Shaping a nanobody against the toxin RelE

The surface this nanobody covers on RelE, the toxin of a bacterial addiction module, consists largely of loops, bordered by stretches of helix and strand. It mixes lysines, arginines and histidines with prolines, aliphatic side chains and exposed backbone. All structures and binding outcomes here are computed, and none is measured.

The target sequence is: MPCTVTIDPNKYIQRFFGKHSQLEADIRHNIQHTLPEIIEHRPHKIKPAYHLKRGNRTILEYKIVVGSHNFRAAYTQDGEQVELFYITSTTIKREFVKELAGTTLVD

The starting nanobody is: QLQLVESGGGLVQAGGSMRLSCAASGFTGDYITGWHRQAPGKQRELVAKILVGIALYDDSVKGRFTISRDNTKNTVYLQMNSLKVEDTAVYYCAAEVFDEAGEEDYWGQGTQVTVSS

Predicted starting complex, target first:
Amino acid sequence: MPCTVTIDPNKYIQRFFGKHSQLEADIRHNIQHTLPEIIEHRPHKIKPAYHLKRGNRTILEYKIVVGSHNFRAAYTQDGEQVELFYITSTTIKREFVKELAGTTLVD
Amino acid sequence: QLQLVESGGGLVQAGGSMRLSCAASGFTGDYITGWHRQAPGKQRELVAKILVGIALYDDSVKGRFTISRDNTKNTVYLQMNSLKVEDTAVYYCAAEVFDEAGEEDYWGQGTQVTVSS
């Protein structure tokens, strides 16, 4: 069954889209179409954001590619419900995880 | 020492069922566990993996195979139903350990599953 993907409207997401307003529609489209396809058909691509947790769920990472732009995002999954809650232009995994760990979004 | 030990493989008739077990020892914290398989002349492919209670399956086994984890025994199971000759392969348990130093993969020795018509 297809996942339901929501994007949490927290202050970090709002700030990100404010900085990338020209790409917002493309990024939202990618999240709603490419991420579910990966979850459904390409599970080998799913990777944890190291040991980080949110709401006692392992945080998973997703690489967003729109045109020549690359971003990295964090999400959690509960059954078929997917909540994406953080996006950044920091694409190096170690730095992405460090940045995310410093937010109020992480346990 | 980190170890994965598979058991439960063998010969089964098409349409039958079989359960594989993977006992993990030496692992601490959370880790992803999964099953891969390699049929003769083919590349090793993911069958299923389980992360924090979320199970993910290759399309070829959806609806027939079920992965589950017993955290109290550090054991992951692969229940295989409605087996087909095409499921014949060596099945490998794998663990993905992840921390701030990176990700490391660990593999078992493999267990043969042979499905006869």

Numbering runs sequentially along each chain and follows no antibody scheme. In the starting complex, the binder's CDR1 meets target P48 and K53, its CDR2 reaches from target P43 across to Q77, and its CDR3 lies against target Y50, H51 and K93. Framework residues cover target E40 to H44. Every change is made in the binder, and each mutant is compared with the reference, meaning the best design so far.

For this binder, D30->Q is predicted to hinder binding severely. D30, in CDR1, forms a salt bridge with target K53. Glutamine is longer and uncharged, and with it the complex has no reliable modelled arrangement. Since this is the only change, the charge pair probably helps hold CDR1 on the target.

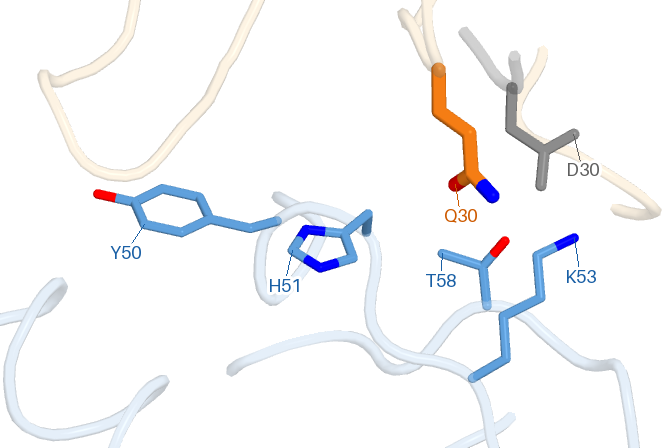
D30->Q near target Y50, H51, K53 and T58, with the old side chain gray, the new one orange and target residues blue. In every panel, a dashed line is a polar contact in that particular model; the text counts only contacts that most of the models share.

What happens to predicted binding with L51->Y and I54->H is that it falls sharply. In the reference, these CDR2 residues rest on target L60 and Q77, respectively. The mutant cannot be placed with confidence, so its contacts are unknown. Rigid rings may fit poorly where aliphatic side chains sit, but either change could be responsible.

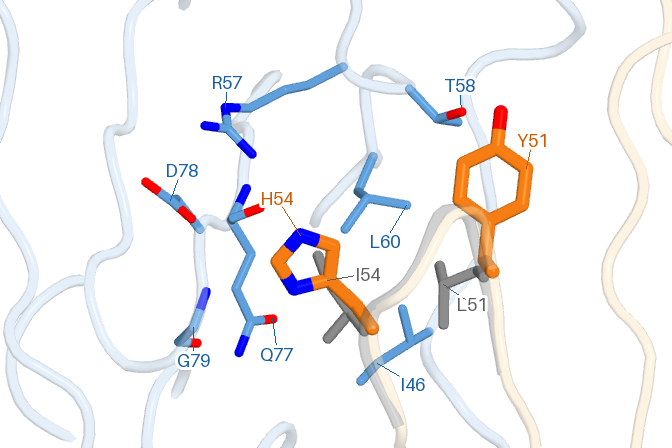
L51->Y and I54->H laid onto the reference pose, near target I46, T58, L60 and Q77.

With L56->F and F98->Y included, the binder is expected to underperform the reference. L56 in CDR2 lies against target P43 and I46, and F98 in CDR3 against target P48, Y50 and H51. One change adds bulk and the other a hydroxyl. The mutant's position on the target is uncertain, and this pair alone cannot separate their effects.

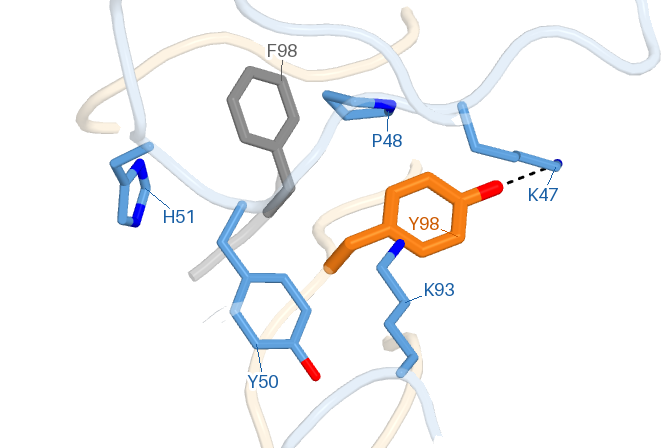
F98->Y beside target K47, P48, Y50, H51 and K93.

The bottom line on V52->N with F98->Y is greatly improved predicted binding. V52, in CDR2, simply rests on target T58. Asparagine hydrogen-bonds to both the side chain and backbone of T58 and also contacts target R57. Binder Y98 keeps target P48 and Y50 but leaves H51. Elsewhere, binder I54 gains target D78, binder L56 loses target I46, and binder E96 loses its salt bridge to target K47. An amide pairing with a polar loop is a plausible source of the gain, though neither change is tested alone. Both are carried forward in the new reference.

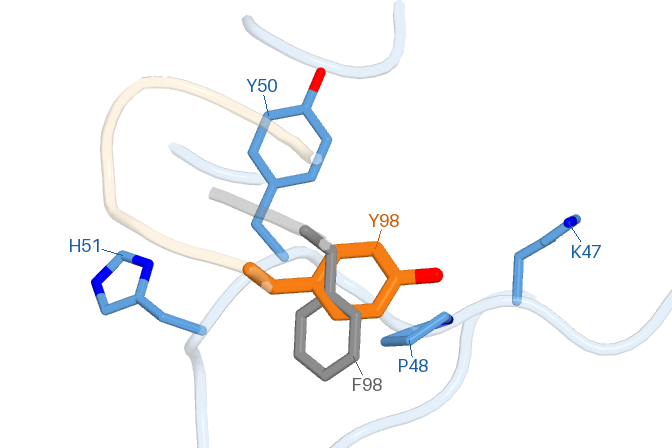
F98->Y beside target K47, P48, Y50 and H51.

The prediction flags D30->G with D58->N for a large affinity loss. Glycine removes the salt bridge to target K53, while D58, in CDR2, only grazes target P43 to begin with. No dependable complex emerges. The result fits a need for the acid at binder position 30, although the second change may contribute.

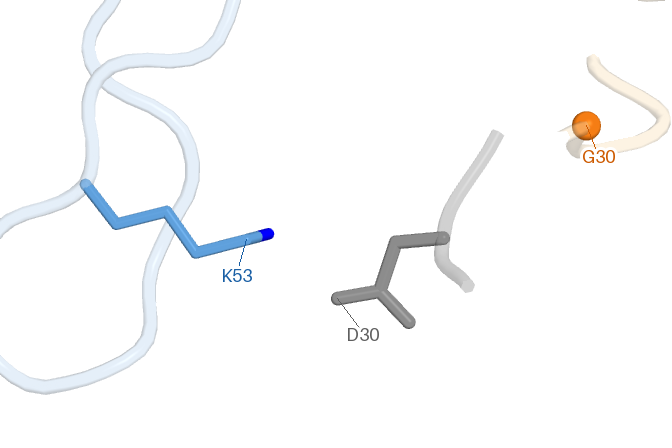
D30->G laid onto the reference pose, next to target K53.

Predicted affinity for the mutant with E96->Y and G102->D goes far down. These CDR3 positions make only marginal contact in the reference, E96 with target K47 and G102 with target Y50, and the mutant has no trustworthy pose. The contacts do not explain the loss. Adding a ring or replacing a flexible glycine might disturb the loop's shape.

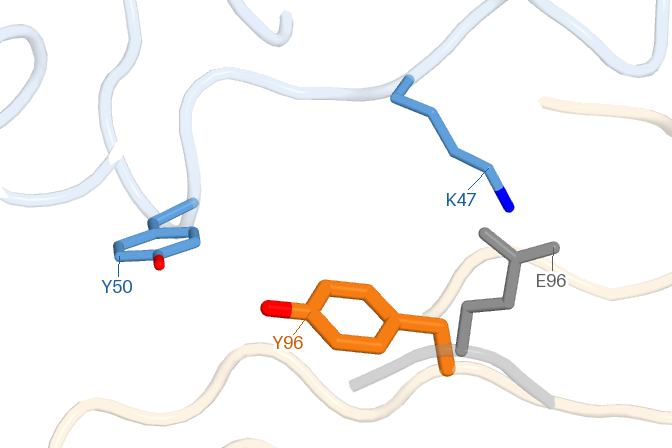
E96->Y laid onto the reference pose, near target K47 and Y50.

For this binder, I54->L with D105->T helps predicted binding. Leucine keeps the contact with target Q77 and gives up D78, while position 105 in CDR3 has no lasting target contact before or after. Binder L56 regains target I46. Binder N52 moves its backbone hydrogen bond from target T58 to N56 and stops packing against R57 and T58. Leucine's different branching may let CDR2 settle better, but an indirect effect of threonine is also possible. The reference now carries both changes.

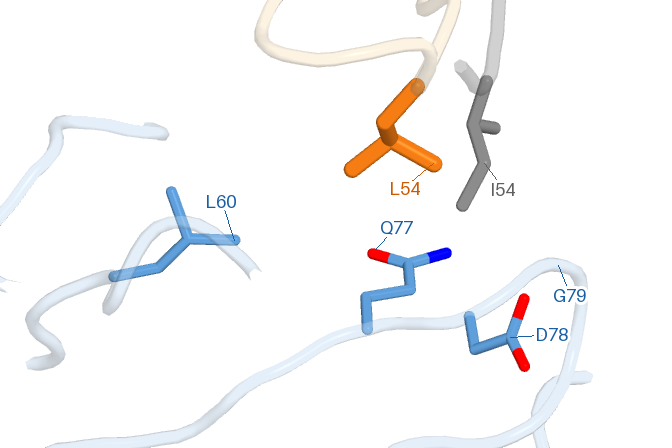
I54->L near target L60, Q77, D78 and G79.

What happens to modelled binding with N52->Y is that it drops steeply. Tyrosine leans on target T58, and the hydrogen bond to the backbone of target N56 disappears. Binder K49 also comes close to the like charge of target K47, while binder E100 gains contact with target H51. This single change suggests that a ring is a poor substitute for a compact amide beside this loop.

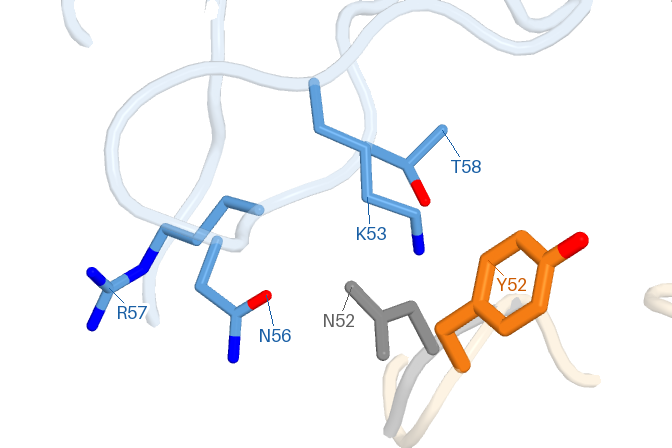
N52->Y beside target K53, N56, R57 and T58.

As long as D30->Q and N52->W are included, the binder is expected to fall far short of the reference. Q30 merely brushes target K53, where aspartate forms a salt bridge, and W52 trades the hydrogen bond to target N56 for packing against T58. D30->Q is already costly alone in the starting design, so tryptophan's share is uncertain.

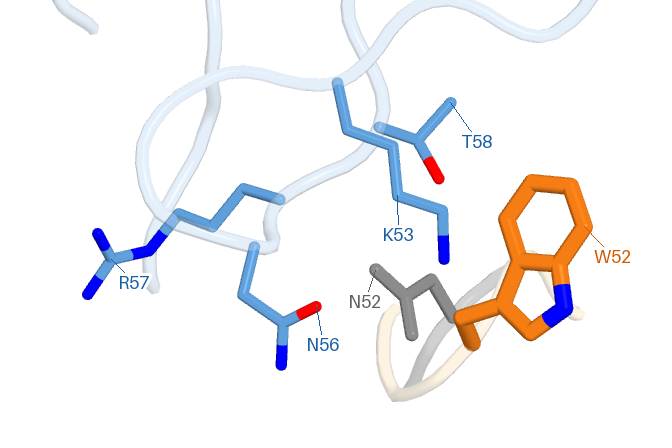
N52->W beside target K53, N56, R57 and T58.

The bottom line on N52->H with Y98->R is much poorer predicted binding. The changes replace the amide that bonds to target N56 and the ring that covers target P48 and Y50, and the new contacts cannot be assigned reliably. Arginine would bring positive charge near target K47 and K93, a plausible penalty that cannot be separated from histidine's effect.

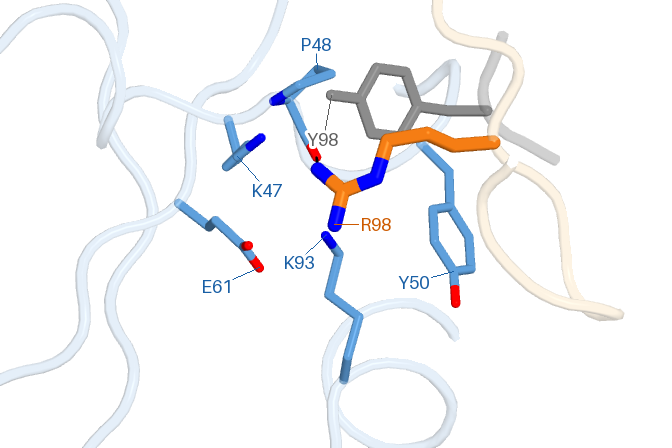
Y98->R among target K47, P48, Y50, E61 and K93.

The flag on Y57->T with E100->V is a predicted loss of affinity. Position 57 in CDR2 only skims target P43 with either side chain. In CDR3, E100 has a backbone hydrogen bond with target R94, whereas valine rests on target H51. Binder E103 also loses its salt bridge to target K93, binder K49 approaches target K47, and binder N52 switches from the backbone of target N56 to that of T58. Less favorable charge pairing may account for the decline.

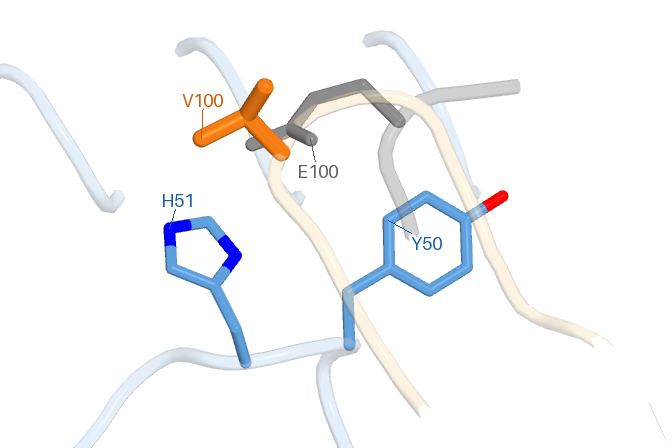
E100->V near target Y50 and H51.

Predicted affinity for the mutant with N52->L and D99->T goes down. Leucine touches target T58, but its side chain cannot hydrogen-bond to target N56. Position 99 in CDR3 stays at the fringe of target Y50 and H51. The lost bond is the likelier cause, which would mean that polarity matters at binder position 52 as well as size.

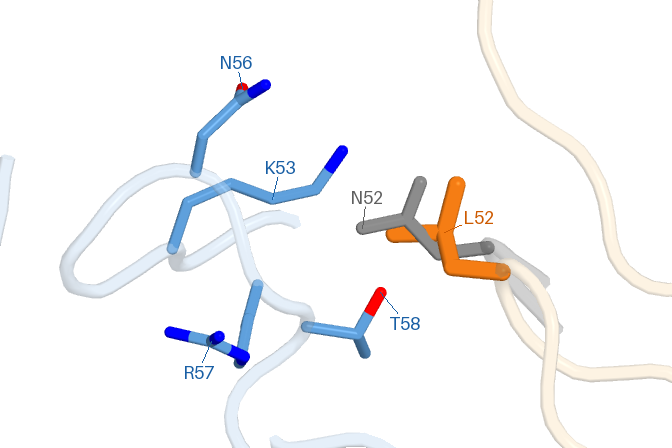
N52->L beside target K53, N56, R57 and T58.

For this binder, Y57->R with Y98->G strongly hinders computed binding. R57 remains as peripheral to target P43 as tyrosine is. G98 makes a backbone hydrogen bond with target H51 but has no ring to lay on target P48 and Y50, and binder K49 again nears target K47. Both mutants lacking an aromatic residue at position 98 fare badly, which argues for a ring, although each carries a second change.

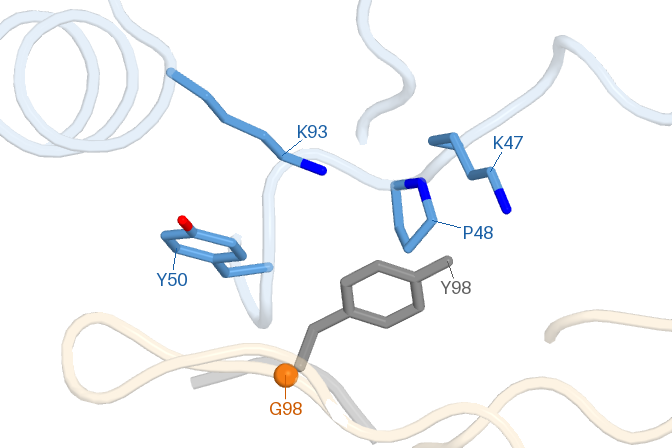
Y98->G near target K47, P48, Y50 and K93.

What happens to predicted binding with L54->Q and E103->Y is that it declines. Q54 leaves target Q77 for G79, contacting it and hydrogen-bonding to its backbone. In CDR3, Y103 loses glutamate's salt bridge to target K93 and most of its contact with Y50. Binder N52 shifts toward target R57 and T58, and binder L56 loses target I46. The new contacts apparently fail to repay those given up.

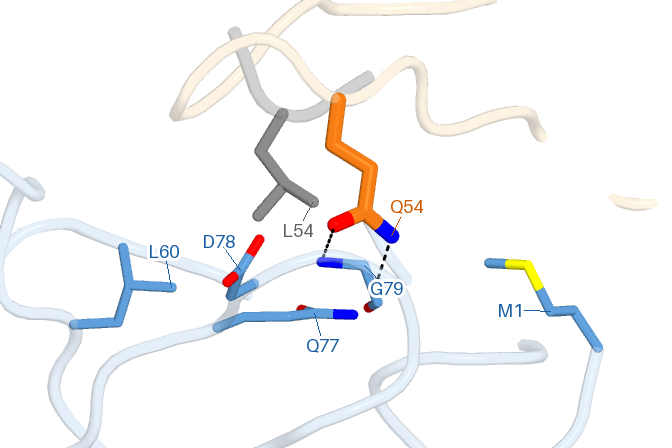
L54->Q near target L60, Q77, D78 and G79.

With D99->S and A101->E included, the binder is expected to track the reference closely. Position 99 still scarcely reaches target Y50 and H51, and position 101 keeps its backbone hydrogen bond with target R94. Binder E100 gains contact with target H51, while binder N52 exchanges its bond to target N56 for packing against T58. The two CDR3 positions seem tolerant, perhaps because their side chains do little at the interface. Neither change is kept.

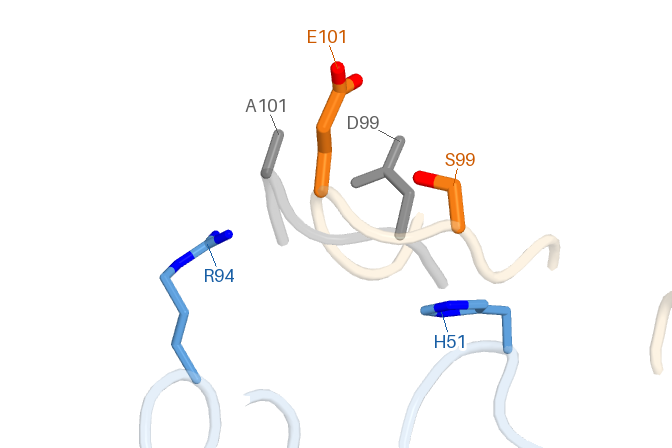
D99->S and A101->E near target H51 and R94.

The bottom line on E103->L is far weaker predicted binding. Glutamate lies against target Y50 and pairs with K93, whereas leucine finds no stable partner. The binder shifts on the target, and even CDR2 loses its contacts from N52 to target N56 and from L56 to target I46. This isolated change suggests that the acid helps position the whole binder, consistent with the decline of the mutant containing E103->Y.

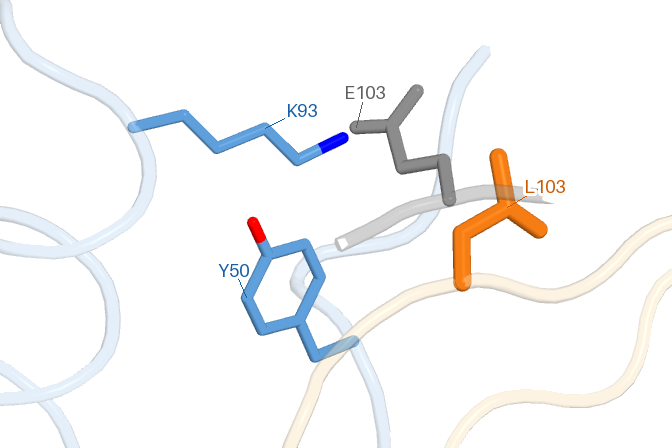
E103->L beside target Y50 and K93.

The prediction flags K49->Y with N52->D for a large drop in affinity. In the reference, K49 in CDR2 hydrogen-bonds to the backbone of target P43 and I46, and binder N52 to that of target N56. The mutant yields no convincing complex. Tyrosine is unlikely to reproduce lysine's bonds, and aspartate lacks asparagine's side-chain donor, so either could be at fault.

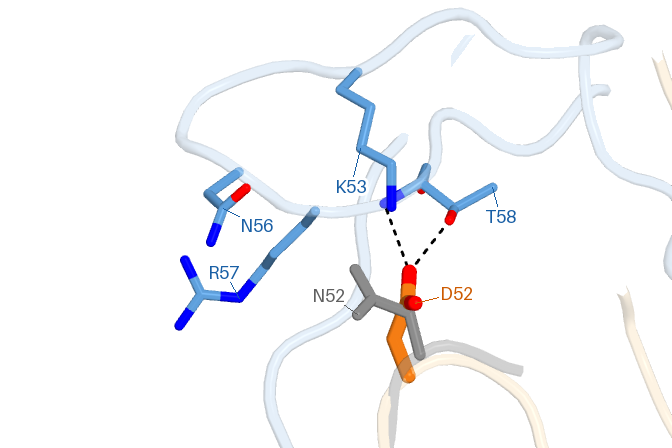
N52->D beside target K53, N56, R57 and T58.

Predicted affinity for the I32->F mutant goes up. Isoleucine at this CDR1 position reaches only target P48, while phenylalanine spans target I46, P48 and L60. Binder L51 gains contact with target P48 and T58, though binder Y98 loses target Y50. The larger ring probably fills out a hydrophobic patch that isoleucine covers only partly. This change is kept.

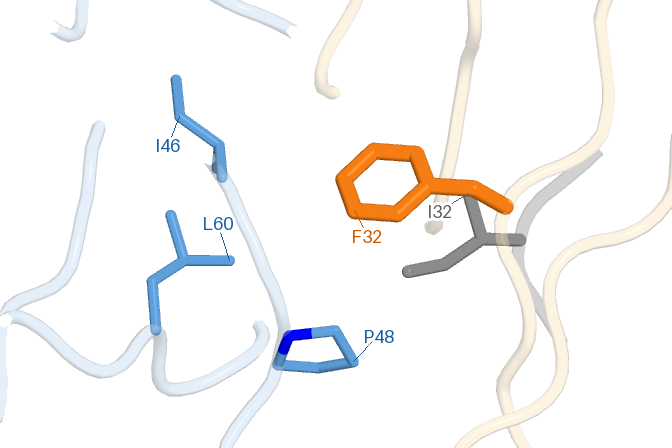
I32->F beside target I46, P48 and L60.

The best design overall carries I32->F, V52->N, I54->L, F98->Y and D105->T. It is predicted to bind far better than the start, with a confidently modelled interface.

Its sequence is: QLQLVESGGGLVQAGGSMRLSCAASGFTGDYFTGWHRQAPGKQRELVAKILNGLALYDDSVKGRFTISRDNTKNTVYLQMNSLKVEDTAVYYCAAEVYDEAGEETYWGQGTQVTVSS

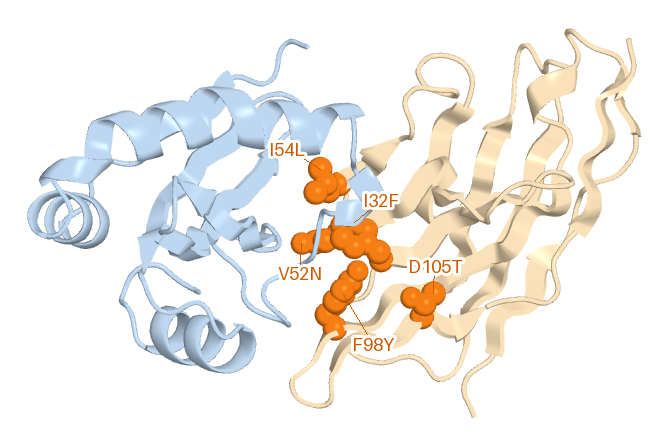
The whole final complex, with the target pale blue, the binder pale orange and side chains that differ from the start as orange spheres.

Against this face of RelE, the predictions favor a hydrophobic center flanked by acids. At the center, binder F32 covers target I46, P48 and L60, and an aromatic ring at binder position 98 lies on target K47 and P48. Binder leucines 51, 54 and 56 extend the packing, though their individual contributions are not isolated. On the flanks, binder D30 pairs with target K53, and binder E103 with target K47 and K93.

The predictions also favor hydrogen-bond donors facing the target's exposed backbone: binder K49 for target P43 and I46, and a compact, neutral amide at binder position 52 for target N56 and the side chain of T58. Framework L46, D59 and K62 contact the target from E40 to H44 but are never varied, while binder positions 99 and 101 appear to allow some freedom. The clearest things to avoid are removing the charge at binder position 30 or 103 and placing a bulky ring at 52. Paired changes also caution against losing the ring at 98 or adding rings at 49, 51, 54, 56 or 96.